# Substitutions in a minibinder against PqqA binding protein

The starting design is a 94-residue minibinder that sits against the strands of PqqA binding protein.

Target sequence: MNDATAIHAQSRPHLPRGVRLKRDEARGRWTLLAPERIFEVDDTAAAVLGLCDGERDLAGIVAELAARYSAPPAVIEKDVVAMLADLKAKRVLET

Starting design: SNDPAADLAGLTPSEQALRREFAPNGDTPPEKLEKLESFYRKEPEKLRDPGLRRVFRQAVRDMIRNAREIYPEYIGEEEAERYAEQLEALLRKV

Backbone model:
Amino acid sequence: MNDATAIHAQSRPHLPRGVRLKRDEARGRWTLLAPERIFEVDDTAAAVLGLCDGERDLAGIVAELAARYSAPPAVIEKDVVAMLADLKAKRVLET
Amino acid sequence: SNDPAADLAGLTPSEQALRREFAPNGDTPPEKLEKLESFYRKEPEKLRDPGLRRVFRQAVRDMIRNAREIYPEYIGEEEAERYAEQLEALLRKV
């Protein structure tokens, strides 16, 4: 169990220096760019990462997505927490 | 997270698995090159299947495009082009 990957309610996730989200218009794909690393991400991950601005906490991210997708906040939160924890473990997200 | 369904449309399950195996997943350029070359050396029977060969060739082309459009910003134009040339050499063999 790695506490460093935990996502807390007061966390304000953001992309670390050198990490950015990019739309590959020619292929209709999202890519997450990091130093010497590239990740393909789907539309859901791209939407979440677009809200990781270092100013919104978890509740703010969940509220925005729940409103955008007309989905229960509890379901959104569960998926968001899992996704952010995975990205944090890969060192392409900081909280 | 969901995989974009449009990228996999019309692929058999084996072709989808191969596409996902070589999708960008955080490997560095040397790591990705070695994985692609290793597959070429170790799975020649799979590359006799036209569908699997087409998917593999596309994975190599995608990496060439990344090497020319994305990597120069991170590793410089000369090193990025060197990777692109190595990938082109692989593509010619497949």

Binder loop residues Pro24, Asn25 and Gly26 form backbone hydrogen bonds with target Ile38 and Glu40, while binder Arg19 makes a salt bridge to that glutamate. The binder's fifth helix covers target Leu33, Ala34, Pro35 and Ile38 and pairs acidic side chains with target Arg20, Arg27 and Arg29. All structures and effects here are computed predictions, unconfirmed by experiment.

## The binder loop and fifth helix

P24N leaves predicted affinity about the same, and the starting design stays. Asparagine keeps proline's packing against target Ile38, Phe39 and Glu40 and its backbone bond to Glu40, although binder Arg19 loses its salt bridge.

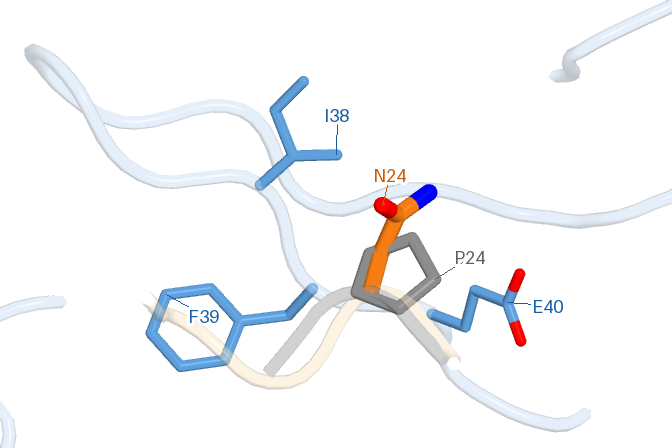
P24N beside target Ile38, Phe39 and Glu40, with the old side chain gray, the new one orange and target residues blue. The close-ups each come from a single predicted structure, whose polar contacts are dashed; the description keeps to bonds found in a majority of the models.

With Y74W, predicted affinity rises, and this mutant becomes the best design so far. Tyrosine hydrogen-bonds to target Arg20 and rests on Ala34 and Pro35; tryptophan gives up the bond but spans target Ala34 through Ile38. The broader ring probably compensates for this and for two other losses, binder Asp62's bridge to target Arg29 and binder Tyr71's contact with target Ile38.

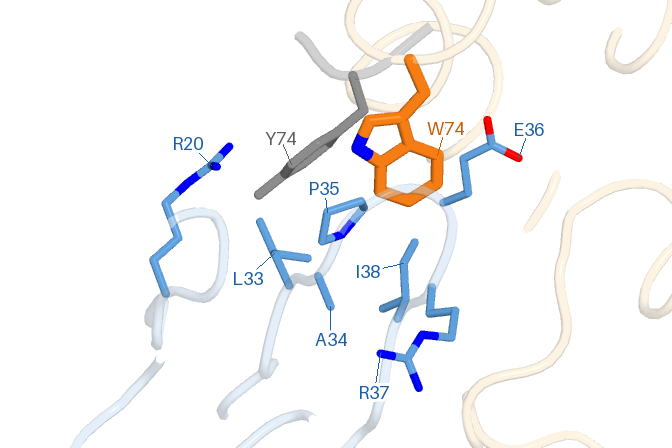
Y74W with target Arg20 and Leu33 through Ile38.

On the Trp74 background, P24N is predicted to be harmless but brings no gain and is not kept. The packing and backbone pairing persist, and an extra hydrogen bond to target Glu40 makes no evident difference.

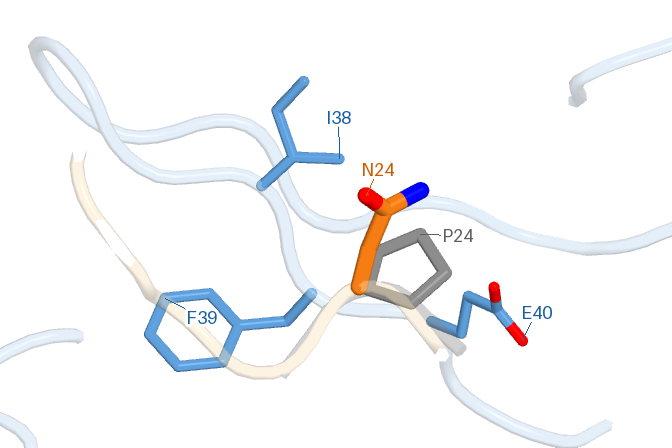
P24N with target Ile38, Phe39 and Glu40.

N66D is predicted to be advantageous and is carried forward. Aspartate retains asparagine's contact with target Ile38 and adds a salt bridge to target Arg27. That attraction, gained with little change in shape, plausibly outweighs the nearby negative charge of target Asp24.

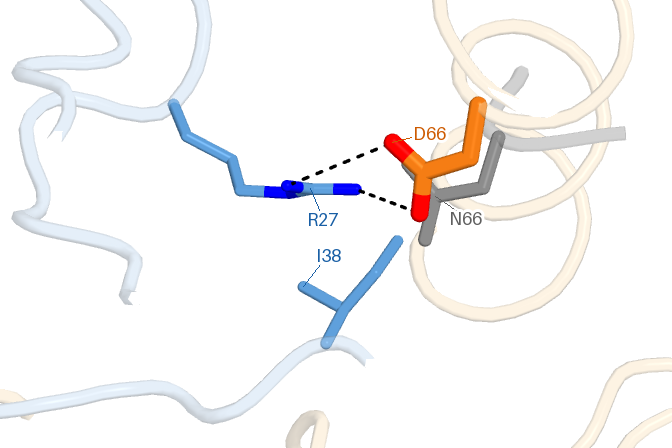
N66D with target Arg27 and Ile38.

## The second helix, facing target Arg29 and Glu40

Predicted affinity falls sharply with R19L, which is dropped. Leucine escapes arginine's proximity to the positive target Arg29 but cannot bridge to Glu40 and finds no stable contact. Binder Arg20 takes over the bridge and binder Asn25 gains contacts, yet binder Pro24 loses its backbone bond and its packing against target Ile38 and Phe39. The cost may lie in this disturbed loop.

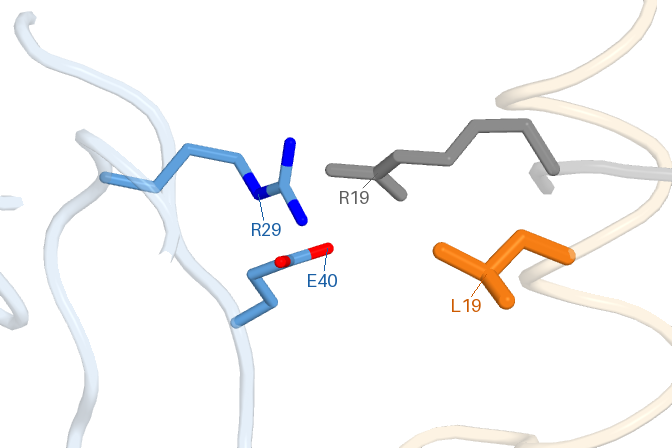
R19L with target Arg29 and Glu40.

R19H/D27E has higher predicted affinity and becomes the best design so far. Histidine trades the bridge to target Glu40 for a hydrogen bond to target Arg29. In the binder loop, Glu27 grazes target Glu36 and Arg37 as aspartate does, and just reaches Ile38. Binder Ile75 gains contact with target Glu36, while binder Pro24 stops packing against Glu40. Neither substitution can be credited separately.

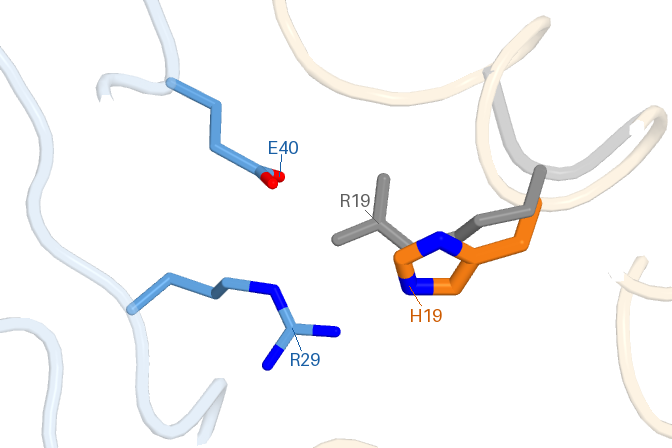
R19H with target Arg29 and Glu40.

## Around target Leu33 and Ile38

I70Y is predicted to be helpful and is retained. Like isoleucine, tyrosine covers target Leu33 and Ile38 from the fifth helix, but it also reaches Lys22. Binder Trp74 meanwhile exchanges contact with target Arg37 for Leu33. The two rings appear to cover this nonpolar patch more fully.

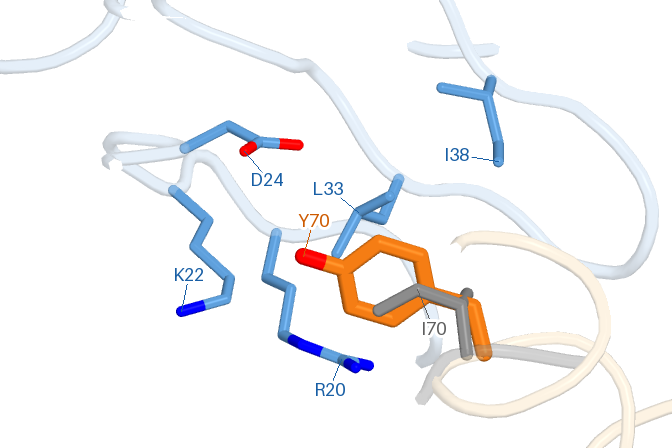
I70Y with target Lys22, Leu33 and Ile38.

H19R/P24N raises predicted affinity, and both substitutions are kept. Histidine by now only skims target Arg29 and Glu40, whereas arginine restores the Glu40 salt bridge. Binder Asn24 preserves proline's contacts, and binder Asp62 regains its bridge to target Arg29. The earlier neutrality of P24N points toward arginine as the cause, but neither is tested alone on this background.

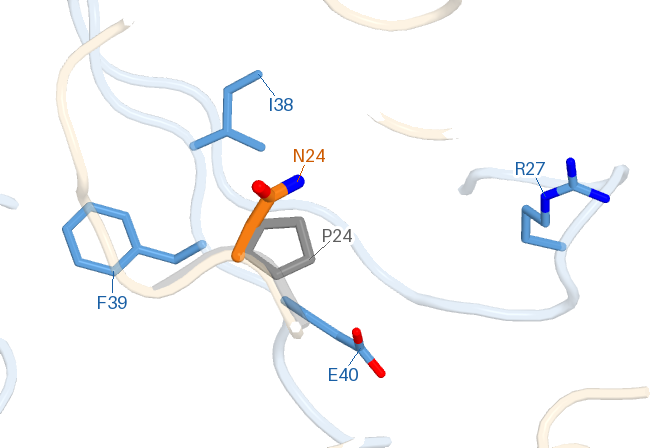
P24N with target Arg27, Ile38, Phe39 and Glu40.

R19K/W74K is predicted to be severely damaging and is discarded. Despite its positive charge, binder Lys19 holds no lasting contact. Binder Lys74 merely brushes the target loop around Pro35 that tryptophan covers. Binder Asn25 also loses its backbone bond to target Ile38, and binder Asp62 its bridge to target Arg27. Either substitution could contribute to the decline.

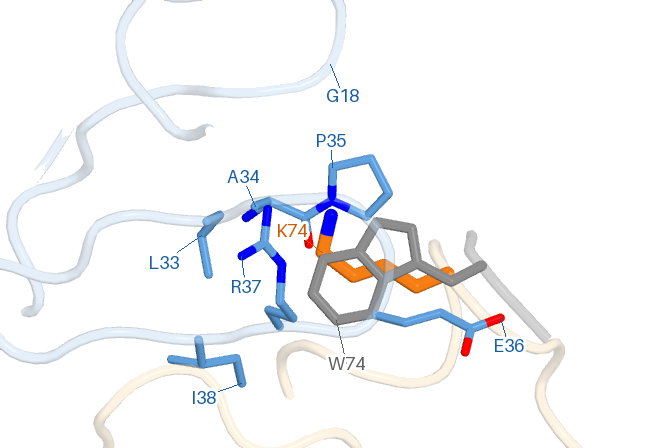
W74K with target Gly18 and Leu33 through Ile38.

For N24Y, predicted affinity is lower, so asparagine stays. Tyrosine makes the same contacts with target Ile38, Phe39 and Glu40, but Ile38 loses its bond to binder Asn25 and its packing with binder Tyr70. The bridge from binder Asp62 to target Arg29 also goes. A bulky ring here may shift how the rest of the binder sits.

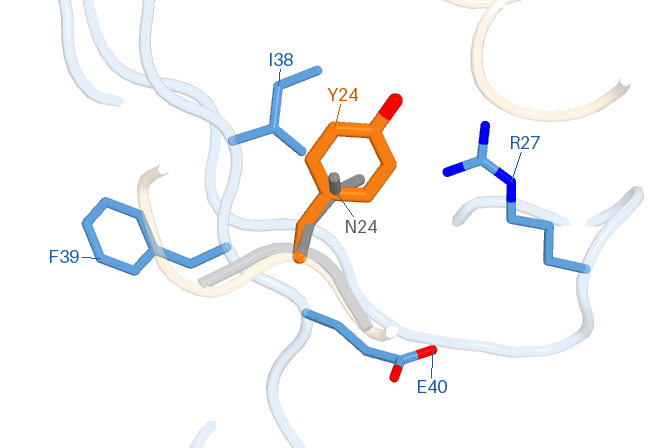
N24Y with target Arg27, Ile38, Phe39 and Glu40.

N25V/W74K gives far lower predicted affinity and is set aside. Valine lacks asparagine's backbone bond to target Ile38, perhaps because its branched side chain alters the loop's shape. Lysine replaces tryptophan's broad packing with a hydrogen bond to the backbone of target Ala34, and binder Ile75 leaves target Glu36. Both mutants containing Lys74 fare badly, though neither isolates it.

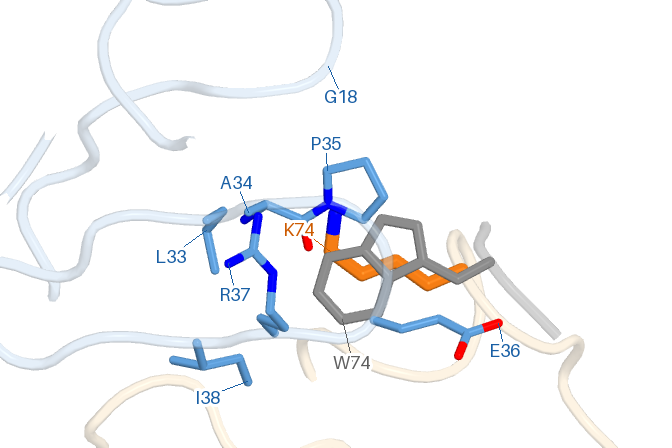
W74K beside target Ala34, Pro35 and their neighbors.

## The charged rim

R65Y/E73A is predicted to be tolerated, with no advantage, and is not adopted. Binder Tyr65 replaces arginine's salt bridge to target Asp24 with a hydrogen bond, lies against target Asp24, Ala26 and Arg27, and removes a like charge beside Arg27. Binder Ala73 forfeits the bridge to target Arg20. These changes in the fifth helix may cancel, or each may matter little.

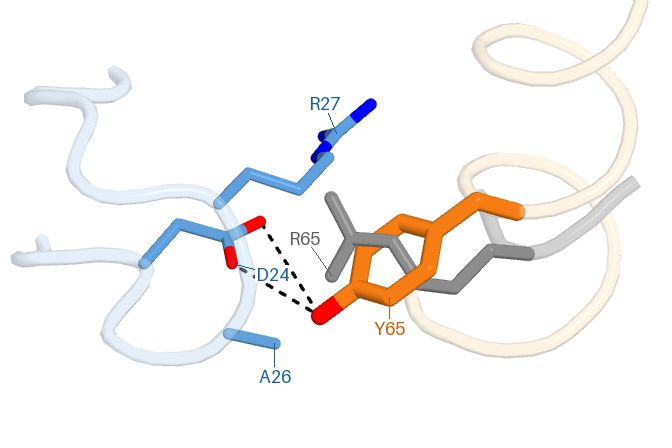
R65Y with target Asp24, Ala26 and Arg27.

With R19F/Y70E, predicted affinity falls, and the best design so far is unchanged. Phenylalanine loses the bridge to target Glu40 and scarcely reaches Arg29. Binder Glu70 keeps contact with target Leu33 and Ile38 and forms salt bridges to target Arg20 and Lys22. The new charge pairs apparently cannot make up for losing the arginine, the tyrosine ring or both.

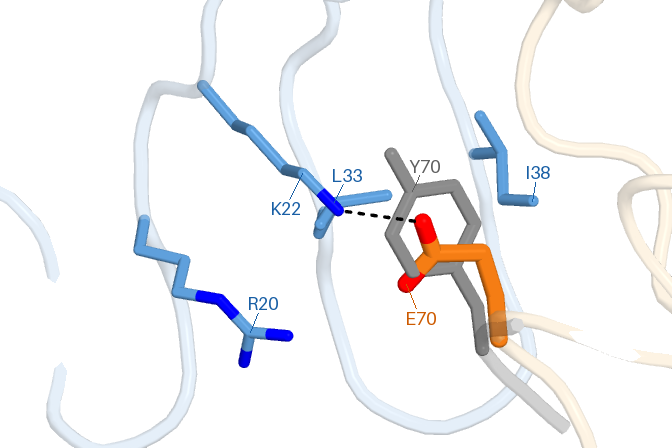
Y70E with target Arg20, Lys22, Leu33 and Ile38.

## Peripheral and loop positions

N2V leaves predicted affinity essentially level and is not retained. Asparagine, near the binder's amino terminus, has no consistent target contact, and valine only grazes target Gly28, probably too lightly to matter.

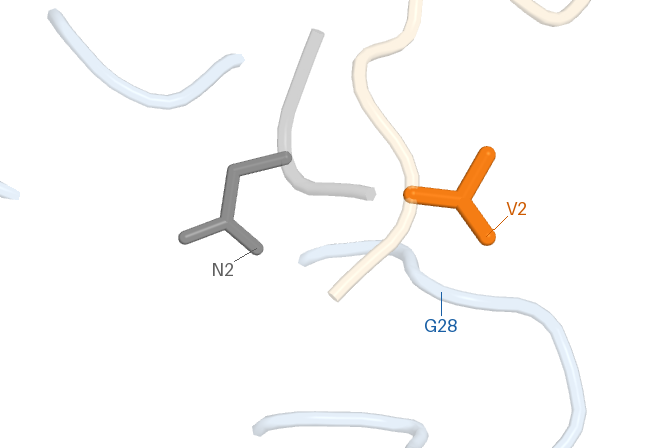
N2V near target Gly28, with the old binder laid onto the new pose.

E69D is predicted to be harmless, without displacing the best design so far. Glutamate in the fifth helix has only marginal contact with target Lys22, so the shorter aspartate seems to sacrifice little by losing it.

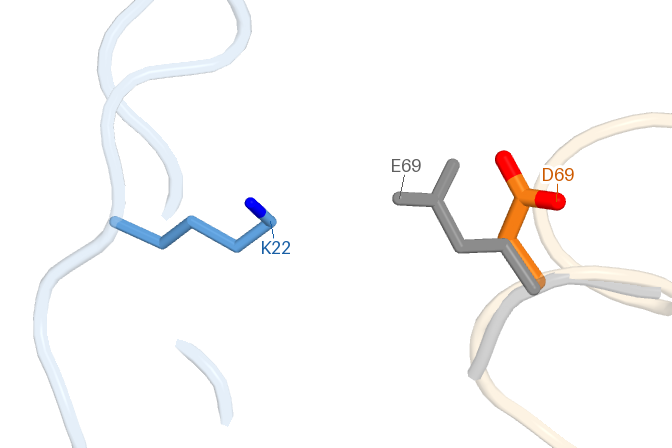
E69D with target Lys22.

G26E is predicted to be very harmful and is rejected. Binder Gly26 pairs its backbone with target Ile38, whereas the mutant cannot be placed reliably on the target, leaving no contacts to interpret. Glycine may allow a close approach or a backbone shape that glutamate cannot match.

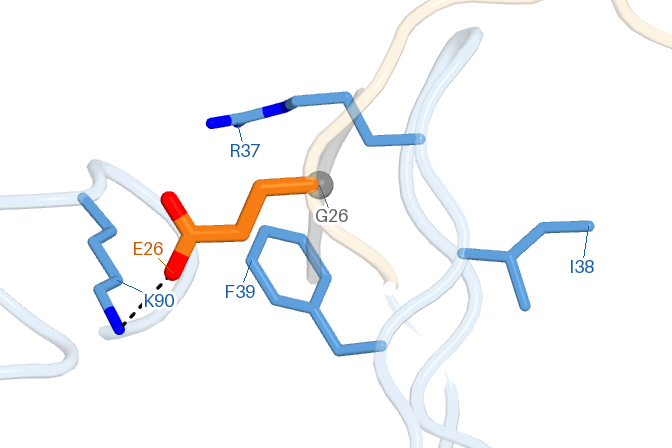
G26E with target Arg37, Ile38, Phe39 and Lys90.

## The whole interface

The best design overall comes from the H19R/P24N mutant. It carries P24N/D27E/N66D/I70Y/Y74W relative to the start, with Arg19 restored. Its interface is confidently modelled, and its predicted affinity is far higher than the starting design's.

Final design: SNDPAADLAGLTPSEQALRREFANNGETPPEKLEKLESFYRKEPEKLRDPGLRRVFRQAVRDMIRDAREYYPEWIGEEEAERYAEQLEALLRKV

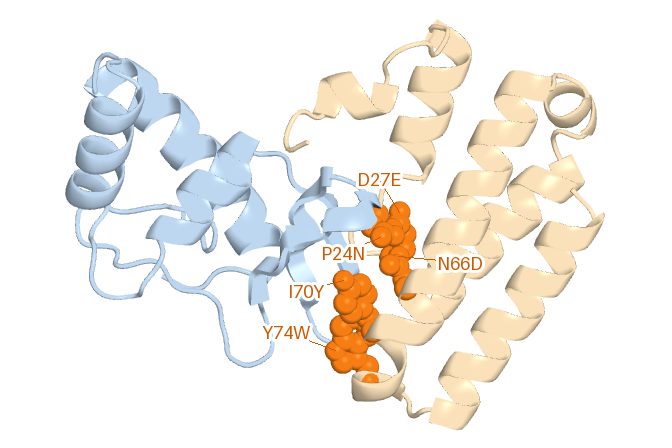
The final complex, with the target pale blue, the binder pale orange and side chains that differ from the start as orange spheres.

The predictions favor a binder whose residues 24 to 26 pair their backbone with target Ile38 and Glu40, using proline or asparagine at 24, asparagine at 25 and glycine at 26. In the fifth helix they favor large aromatics: Tyr70 over target Lys22, Leu33 and Ile38, and Trp74 across the target loop around Pro35.

Around this core, the preferred design has Arg19 bridging to target Glu40, although histidine also appears in an improved mutant. Acidic residues face the target's arginines at binder positions 62, 66 and 73. Aspartate is favored over asparagine at 66, even though its salt bridge is absent from the final model, while Glu73 can be replaced together with Arg65 at no evident cost.

The predictions argue against leucine at binder position 19, tyrosine at 24 and glutamate at 26. From paired substitutions only, they also caution against lysine or phenylalanine at 19, valine at 25, glutamate at 70 and lysine at 74.